Biochemist: The target is the 50S ribosomal protein L7ae from Bacillota: MNKEVQLLQLAIKAGKTVSGDRLIPAIQSQTVCLVLMNRTCGNNRKKKLRNKCAFYQIPLIEWDASLFDQISWKVINAYGITDDSFAQAFMKERTGDVDGI
The binder is a nanobody, which starts as: QVQLQESGGGLVAAGGSLRLSCAASGNTFSIRTMGWYRQAPGKERELVASIFDDGGTDYADSVKGRFTISRDNAKNTVYLAMASLKPEDTAVYYCAASPNGGLAARGPRPGFKYYWGQGTQVTVSS

Modelled complex:
């Protein structure tokens, strides 16, 4: 199982994520440290999340749908990570890949 | 490595137009988002426009309706068409690229990296 998928599953189980109608308000209130968004979510949703994350200085990672399918059978297209330790763990996995370029 | 090469800056009268270009080379398949920042003397760096790998765009409120970001995927080149320029648009403009998906308004948070161009000066005279 992909390390990032495992991290998100742990964050969900620990109650350290926000999704659905609560996500945008959480971005605006700075209670979200990182957003993970499904690249295949609707264009209006993507546009809004891209805009709000940029404005409120929240890192945004866009995942392929295949990774989101491993998280839940329900269609949840974005998660906000609300715990800085989990967010840093995601960044550590990503930064390793970025450093390799 | 990704290298970004900017061009198109210069001096222009208020109300005029310029088009900036940013060519990406190297490991470009890892880039998700490209965009433009600007920084005027004594001000914080600010995101001006982003274009995502699916063609989606995002603009700062201060440039909406006046600036257009676009890309030519065959050339790995991103353009910023700037119209109706104002003296307050005077700044060094930087091309930036992110492997992750988004560009944040004031640049990456500590510990994250974007790829950056060298900057090109845009000066708008009154």
């Amino acid at each position: 199982m992909n390390k990032e998928v495992q991290l998100l599953q742990l964050a969900i189980k620990a109650g350290k994520t926000v999704s659905g109608d609560r996500l945008i308000p959480a971005i605006q209130s700075q209670t979200v440290c990182l957003v993970l968004m499904n690249r295949t979510c609707g264009n209006n949703r993507k546009k809004k999340l891209r805009n709000k994350c940029a404005f409120y200085q929240i890192p945004l990672i866009e995942w392929d749908a295949s990774l989101f399918d491993q998280i839940s059978w329900k269609v949840i297209n974005a998660y906000g990570i609300t715990d800085d330790s989990f967010a840093q763990a995601f960044m550590k996995e990503r930064t390793g890949d970025v450093d390799g370029i | 490595q990704v290298q970004l090469q900017e061009s198109g800056g210069g001096l222009v009268a208020a109300g005029g137009s310029l088009r900036l270009s940013c060519a990406a080379s190297g490991n470009t398949f890892s880039i998700r988002t490209m965009g433009w920042y600007r920084q005027a003397p004594g001000k914080e760096r600010e995101l001006v426009a982003s274009i995502f790998d699916d063609g989606g765009t995002d603009y700062a409120d201060s440039v909406k309706g006046r600036f257009t970001i676009s890309r030519d995927n065959a050339k790995n080149t991103v353009y910023l068409a700037m119209a109706s320029l104002k003296p307050e648009d005077t700044a060094v403009y930087y091309c930036a690229a992110s492997p992750n998906g988004g560009l944040a308004a004031r640049g990456p948070r500590p510990g994250f990296k974007y790829y950056w161009g060298q900057g090109t000066q845009v000066t708008v005279s009154s």
Every structure here is computed, and every binding outcome is inferred from how a predicted interface scores; nothing has been measured. Residues are numbered sequentially along each chain. The first round brings in p.Phe52Tyr, in CDR2, and p.Ala105Arg, in CDR3. Characterise the binding outcome.

Structural biologist: Strongly impaired binding, by prediction, so the starting design stays the running best. Phe52 lies against the target's Arg50 and Glu62, while Tyr52 keeps only Arg50. Arg105 retains Ala105's backbone pairing with the target's Ala54 and backbone hydrogen bond to Gln57, and adds contact with Phe55. Nearby, the binder's Asp58 loses its hydrogen bond to Asn51. These losses look too modest to explain so large a drop.

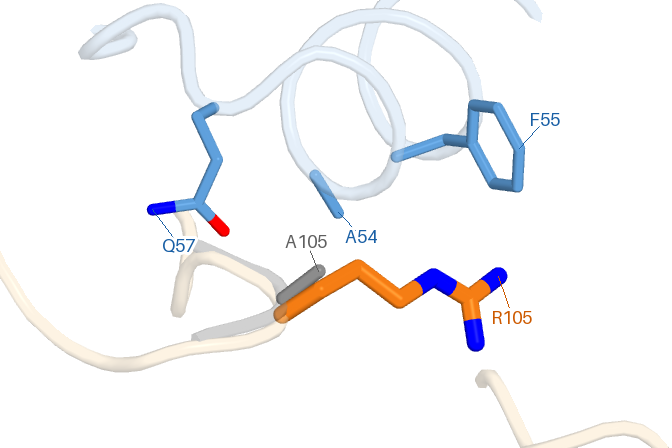
p.Ala105Arg with the target's Ala54, Phe55 and Gln57; the old side chain is gray, the new one orange and the target's residues blue. Only one of the repeated predictions is pictured each time, with dashes for its possible hydrogen bonds; the text follows the consensus of the predictions, so the two can differ.

Biochemist: Next come p.Phe52Gln, p.Pro99Met and p.Gly107Ile, the last two in CDR3. Do they damage binding to the target?

Structural biologist: They do; predicted binding suffers badly, and the starting design is kept. The model no longer settles on a trustworthy arrangement, so only the old contacts can be read: Phe52 on Arg50 and Glu62, Pro99 on the target's Val98, and Gly107's backbone hydrogen bond to Gln57. Glutamine gives up the aromatic ring at 52, which may contribute, but three replacements arrived together.

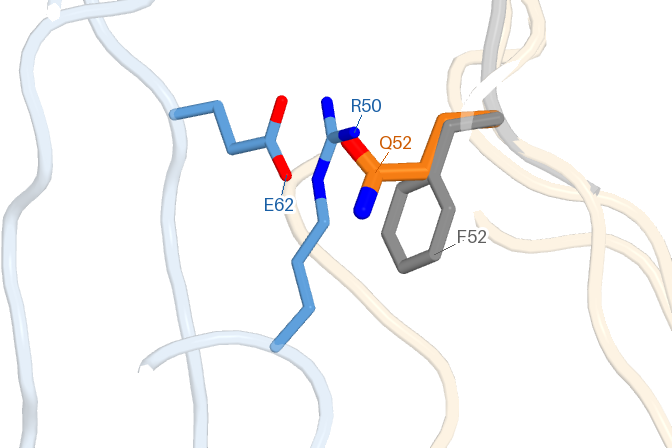
p.Phe52Gln, laid onto the earlier design's pose, with the target's Arg50 and Glu62.

Biochemist: The third round pairs p.Asp58Gln, in CDR2, with p.Ala105Trp. Does this pair improve the affinity of the binder for the target?

Structural biologist: No, affinity is predicted to drop, though less dramatically than in the first two rounds. The running best is unchanged. Gln58 keeps the hydrogen bond to the target's Asn51, and its side chain adds one to the backbone of Arg50. Trp105 keeps both of alanine's backbone bonds and also covers Ala54 and Phe55. The contacts increase while the prediction worsens, so they don't explain the result.

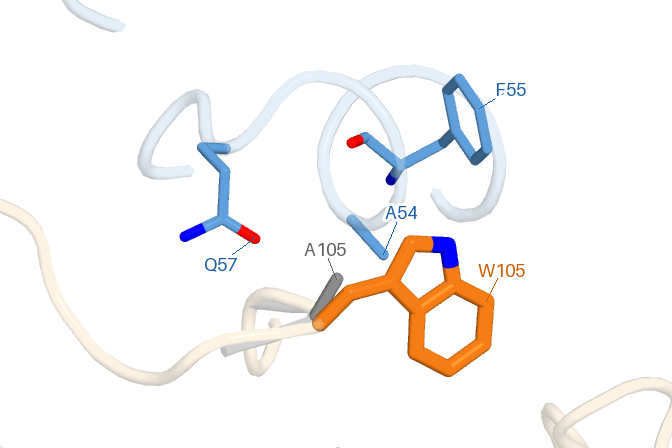
p.Ala105Trp with the target's Ala54, Phe55 and Gln57.

Biochemist: Now p.Arg32Glu, in CDR1, goes in with p.Ala105Arg and p.Lys113Leu, in CDR3. Better binder, worse binder, or equivalent?

Structural biologist: Worse binder, by a wide margin in the prediction; the starting design still stands. Arg32 sits against the target's Arg39, a like charge, while its side chain hydrogen-bonds the backbone of Glu62. Lys113 has no steady contact to lose. The new complex isn't modelled confidently. On charge alone, Glu32 should suit Arg39 but not Glu62, so the contacts give no clear verdict.

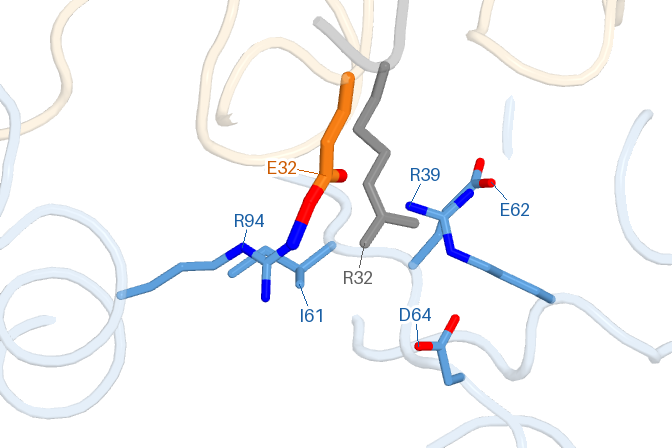
p.Arg32Glu with the target's Arg39, Ile61, Glu62, Asp64 and Arg94.

Biochemist: Take p.Phe52Leu, p.Gly102Leu and p.Arg109Pro. If these were the only differences from the running best, would binding remain the same?

Structural biologist: No, it would be expected to decrease sharply, and the starting design is retained. Phe52 covers Arg50 and Glu62, Gly102 pairs backbone to backbone with the target's Leu60, and Arg109 rests on Pro59. None of the replacements can be placed reliably. Leucine is greasy but not aromatic, which may matter at 52; this round can't separate that from the two CDR3 changes.

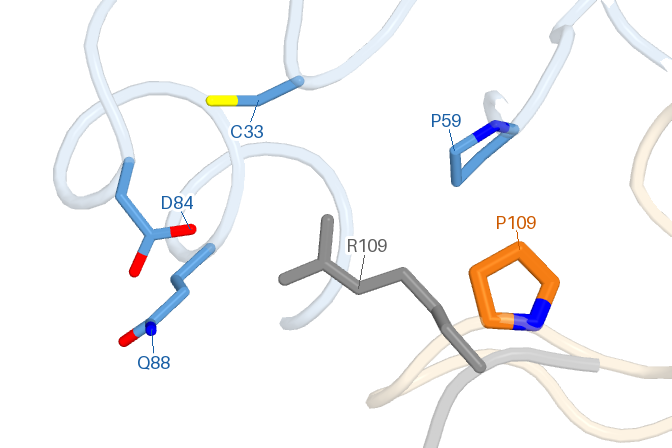
p.Arg109Pro, laid onto the earlier design's pose, with the target's Cys33, Pro59, Asp84 and Gln88.

Biochemist: The sixth round offers p.Asp53Glu, in CDR2, and p.Asn100Leu, in CDR3. Does the binder now bind more or less avidly?

Structural biologist: More avidly, it seems from the prediction, and this pair becomes the running best. Glu53 preserves aspartate's salt bridge with the target's Arg39, along with its unfavourable closeness to Glu62. Asn100 had paired its backbone with Glu62; Leu100 instead lies on Met91, a plausible match of nonpolar side chains. The pose shifts too: Asp58 forms a salt bridge with Lys47, Pro99 reaches Thr95, and Gly101 takes over the backbone pairing with Leu60 from Gly102. Neither replacement can claim the gain alone.

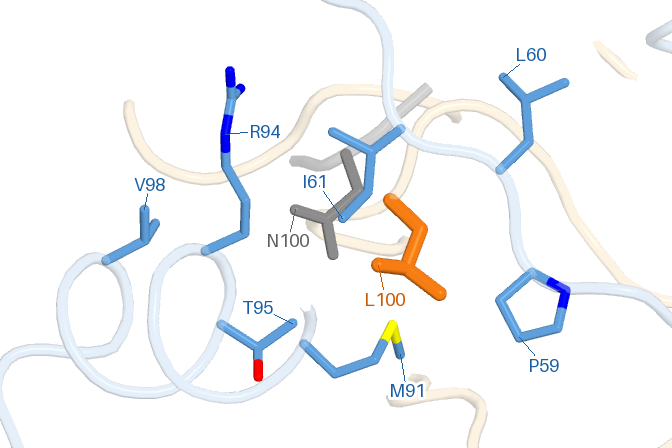
p.Asn100Leu with the target's Pro59, Leu60, Ile61, Met91, Arg94, Thr95 and Val98.

Biochemist: On that design, p.Phe52Tyr and p.Ala105Arg return, now with p.Gly102Val. Characterise the binding outcome.

Structural biologist: Improved binding, by prediction, so all three are carried forward. Tyr52 stays on Arg50, as Phe52 was. Gly102 had only grazed Leu60, whereas Val102 packs against both Arg50 and Leu60. Arg105 keeps the backbone pairing with Ala54 and spreads over Ala54 and Phe55. Asp58 gives up its hydrogen bond to Asn51. Since Tyr52 and Arg105 failed together on the starting design, the new background or Val102 probably matters; valine's added nonpolar surface is one likely factor.

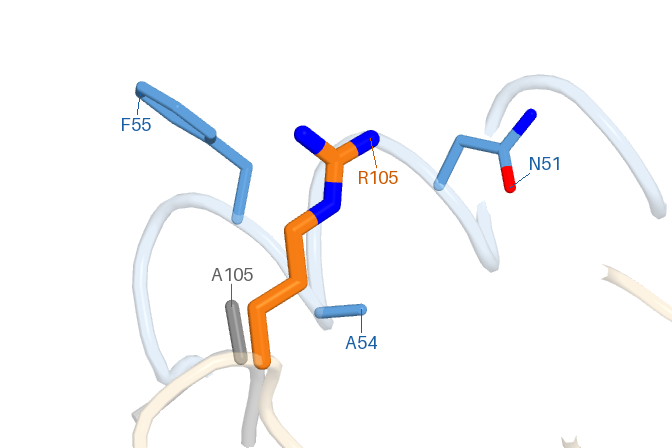
p.Ala105Arg with the target's Asn51, Ala54 and Phe55.

Biochemist: Then p.Glu53Ser, p.Ala104Arg and p.Gly107Pro. Does this set damage binding?

Structural biologist: It does; predicted binding suffers heavily, and the seventh-round design remains the running best. Before the change, Glu53 bridges to the target's Arg39, Ala104 packs on Gln57, and Gly107's backbone hydrogen-bonds Gln57. Afterwards the model offers no dependable placement. Serine has no charge to offer Arg39, a likely contributor, although the two CDR3 replacements could be equally to blame.

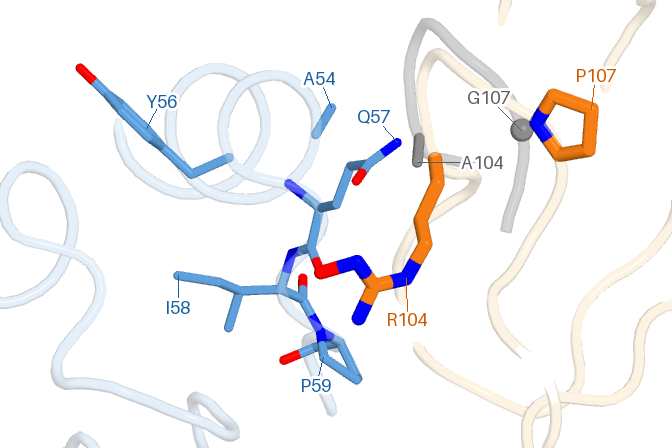
p.Ala104Arg and p.Gly107Pro with the target's Ala54, Tyr56, Gln57, Ile58 and Pro59.

Biochemist: With p.Tyr52Gln and p.Arg105Val, does affinity for the target improve?

Structural biologist: No, affinity is predicted to drop, by a plain rather than a drastic amount. Nothing is carried forward. Gln52 still touches Arg50, and Val105 still pairs with Ala54's backbone while covering Ala54 and Phe55. Elsewhere, Leu100 swaps Ile61 for Met91. The listed contacts are nearly equivalent, so the cause probably lies in their quality: glutamine lacks tyrosine's aromatic ring.

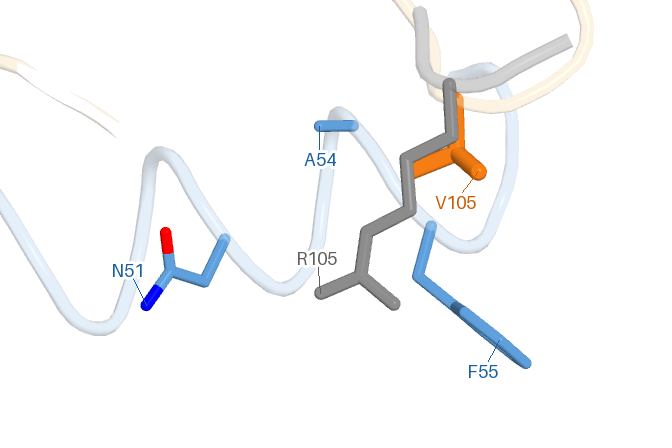
p.Arg105Val with the target's Asn51, Ala54 and Phe55.

Biochemist: The tenth round combines p.Asp58Asn, p.Arg105Gly and p.Phe112Leu, the last in CDR3. Better, worse, or equivalent?

Structural biologist: Worse binder, and far worse by prediction, so the running best holds. Asn58 loses the salt bridge with the target's Lys47 and merely brushes Asn51. Gly105 keeps the backbone pairing with Ala54 but has no side chain to cover Ala54 and Phe55, a likely weakness. Leu112 moves from Met91 to Pro59. New contacts, Val102 on Cys53 and Arg109's side chain with the backbone of Cys33, don't compensate.

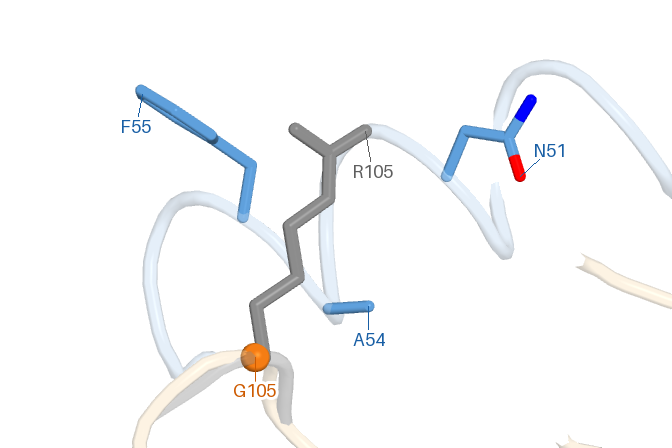
p.Arg105Gly with the target's Asn51, Ala54 and Phe55.

Biochemist: Now p.Arg32Glu again, with p.Asp58Ala and p.Gly111Asn, the last in CDR3. Would binding remain the same if these were the only differences?

Structural biologist: No, it would be expected to increase, and this trio becomes the running best. Arg32 had faced two like charges on the target, Arg39 and Arg94. Glu32 forms a salt bridge with Arg39, a probable benefit, though it also sits near Glu62. Ala58 gives up the salt bridge with Lys47 and barely meets Asn51. Asn111 makes light contact with Gln57, Pro59 and Met91. As the pose shifts, Leu100 settles on Met91 and Val102 reaches Cys53. The three effects aren't separated, and Glu32 failed in other company earlier.

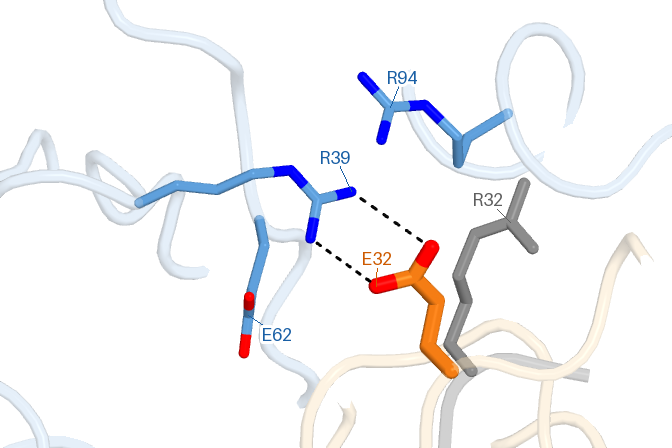
p.Arg32Glu with the target's Arg39, Glu62 and Arg94.

Biochemist: On this design, try p.Pro99Ile, p.Asn111Thr and p.Phe112Tyr. More or less avid?

Structural biologist: Much less avid, it seems from the prediction, and the eleventh-round design is kept. Pro99 had packed on Thr95, but Ile99 finds no steady contact, nor does Thr111. Phe112 had covered the target's Gln57, Ile58 and Pro59; Tyr112 only skims Ile58 and Leu60. Tyrosine's extra polar group may sit poorly on this largely nonpolar patch. Val102 also leaves Cys53, and Arg106 loses its backbone bond to Gln57.

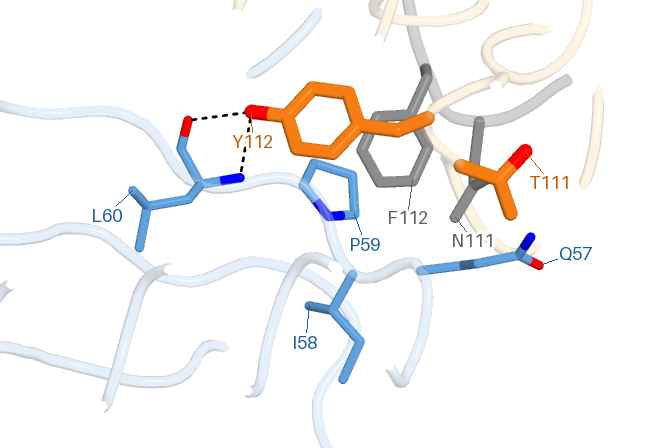
p.Phe112Tyr and p.Asn111Thr with the target's Gln57, Ile58, Pro59 and Leu60.

Biochemist: Then p.Pro99Leu, p.Arg106Ser and p.Asn111Phe, all in CDR3. Characterise the binding outcome.

Structural biologist: Severely impaired binding, by prediction; the running best doesn't change. Leu99 still packs on Thr95, and Phe111 gains firm contact with Pro59 and Met91. Against that, Ser106 lacks the backbone hydrogen bond to Gln57 that Arg106 made, and Lys113 lets go of Thr95. Those losses may contribute, but they don't clearly account for the size of the fall.

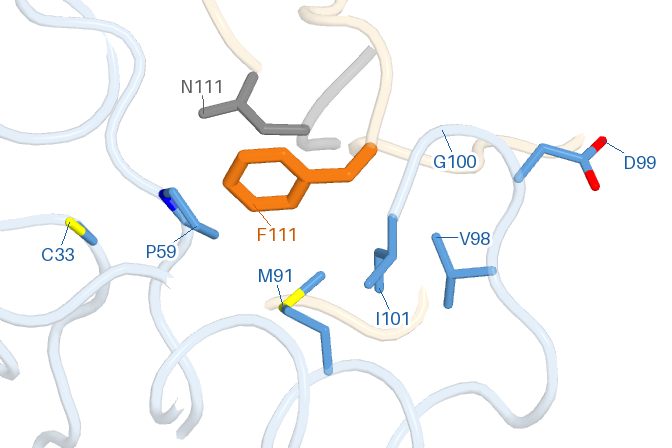
p.Asn111Phe with the target's Cys33, Pro59, Met91, Val98, Asp99, Gly100 and Ile101.

Biochemist: What about p.Glu32Asp, p.Gly101Leu and p.Arg109Gly? Do they damage binding?

Structural biologist: They do, and the predicted loss is large, so none is kept. Asp32 loses the salt bridge with the target's Arg39 and only grazes Arg50. Glu53 lets go of Arg39 as well, leaving that positive charge without either partner, a likely cost. Gly109 drops Arg109's hydrogen bond and packing on Gln57. Leu101 keeps the backbone pairing with Leu60 and adds contact with Leu60, Ile61 and Glu62, yet that isn't enough.

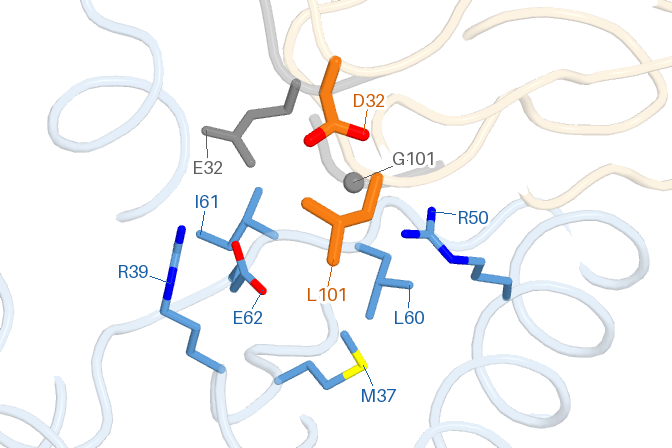
p.Gly101Leu and p.Glu32Asp with the target's Met37, Arg39, Arg50, Leu60, Ile61 and Glu62.

Biochemist: The next pair is p.Leu103Thr and p.Tyr114Phe, both in CDR3. Does it improve affinity?

Structural biologist: No, affinity is predicted to drop steeply, and the running best stays. Leu103 only skims the target's Ala54, and Tyr114 has no steady contact at all. The altered complex can't be modelled with confidence. With so little direct contact at stake, the interface doesn't explain this outcome.

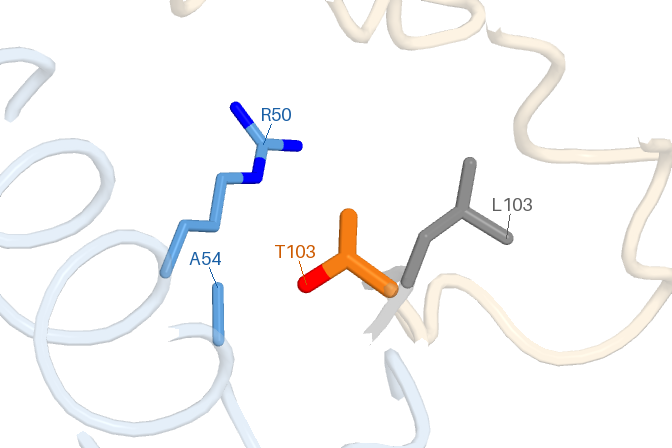
p.Leu103Thr, laid onto the earlier design's pose, with the target's Arg50 and Ala54.

Biochemist: Evaluate three neighbours changed at once: p.Leu100Tyr, p.Gly101Pro and p.Val102Ile.

Structural biologist: Worse binder, far worse by prediction, and the eleventh-round design survives. Leu100 packs on Met91, Gly101 pairs its backbone with Leu60, and Val102 nestles among Arg50, Cys53 and Leu60. The new arrangement is too uncertain to read. Proline's restricted backbone may not suit the pairing at 101, but the other two changes could also be responsible.

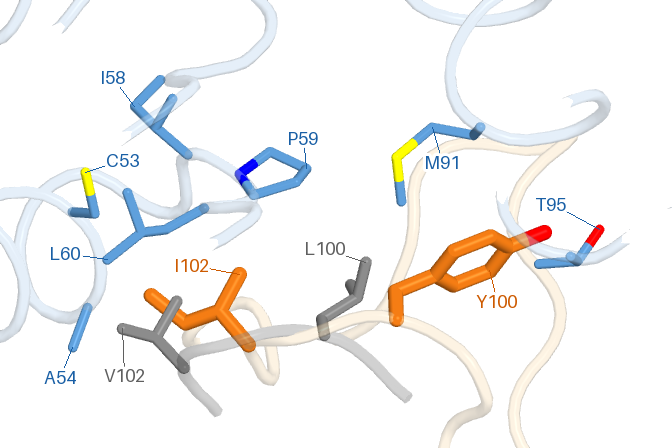
p.Val102Ile and p.Leu100Tyr with the target's Cys53, Ala54, Ile58, Pro59, Leu60, Met91 and Thr95.

Biochemist: Last, p.Val102Tyr, p.Arg109Lys and p.Pro110Ala. Would binding remain the same?

Structural biologist: No, it would be expected to decrease greatly, so these are dropped too. Val102 touches Arg50, Cys53 and Leu60, and Arg109 both hydrogen-bonds and packs on Gln57; Pro110 has no steady contact. No reliable pose emerges for the variant. Tyrosine is far bulkier than valine and may not fit there, though Lys109 and Ala110 came along with it.

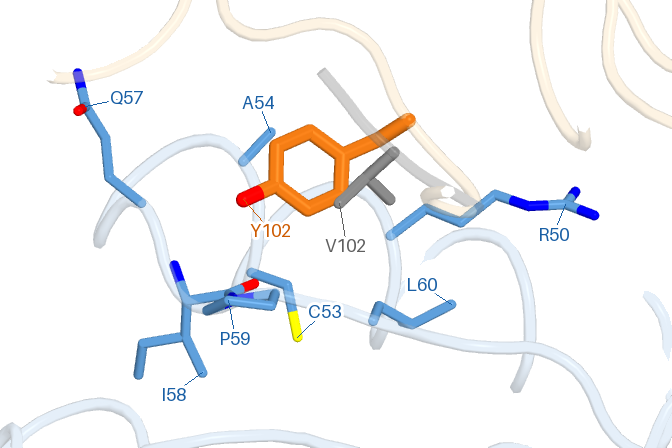
p.Val102Tyr with the target's Arg50, Cys53, Ala54, Gln57, Ile58, Pro59 and Leu60.

Biochemist: Which design is the overall best, then?

Structural biologist: The eleventh-round design, predicted to bind far better than the start. It carries Glu32, Tyr52, Glu53, Ala58, Leu100, Val102, Arg105 and Asn111: QVQLQESGGGLVAAGGSLRLSCAASGNTFSIETMGWYRQAPGKERELVASIYEDGGTAYADSVKGRFTISRDNAKNTVYLAMASLKPEDTAVYYCAASPLGVLARRGPRPNFKYYWGQGTQVTVSS

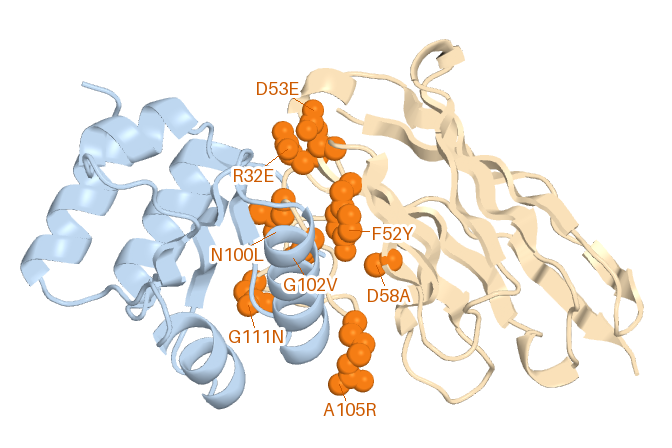
The whole final complex, with the target pale blue, the binder pale orange and the side chains that differ from the start shown as orange spheres.

Biochemist: So what does this target want from a binder?

Structural biologist: The predictions favor acidic side chains facing its basic patch. Glu32 and Glu53 bridge to the target's Arg39, and Asp54, never altered, bridges to Lys46 and Arg50. Position 52 favors an aromatic ring over Arg50: glutamine and leucine appear only in losing sets, though always with other changes.

In CDR3, the predictions favor a nonpolar Leu100 on Met91 and a compact Val102 among Arg50, Cys53 and Leu60; leucine, isoleucine and tyrosine at 102 all sit in losing sets. Phe112 covers Gln57, Ile58 and Pro59, and neither leucine nor tyrosine replaces it successfully. Arg105 covers Ala54 and Phe55, but its value depends on context, since it loses twice on the starting design. The backbone bonds of Gly101 to Leu60, Arg105 to Ala54 and Arg106 to Gln57 also look worth protecting.

Biochemist: And what should a designer avoid?

Structural biologist: Be wary of replacing Pro99, Gly107 or Arg109, since every set that does so is predicted to lose. Don't count on extra contacts alone either: Trp105, Phe111 and Leu101 each gain some within losing sets. Asp58 seems dispensable, as alanine there belongs to a winning set. Because replacements always came in groups, these are leanings to test one at a time, not settled rules.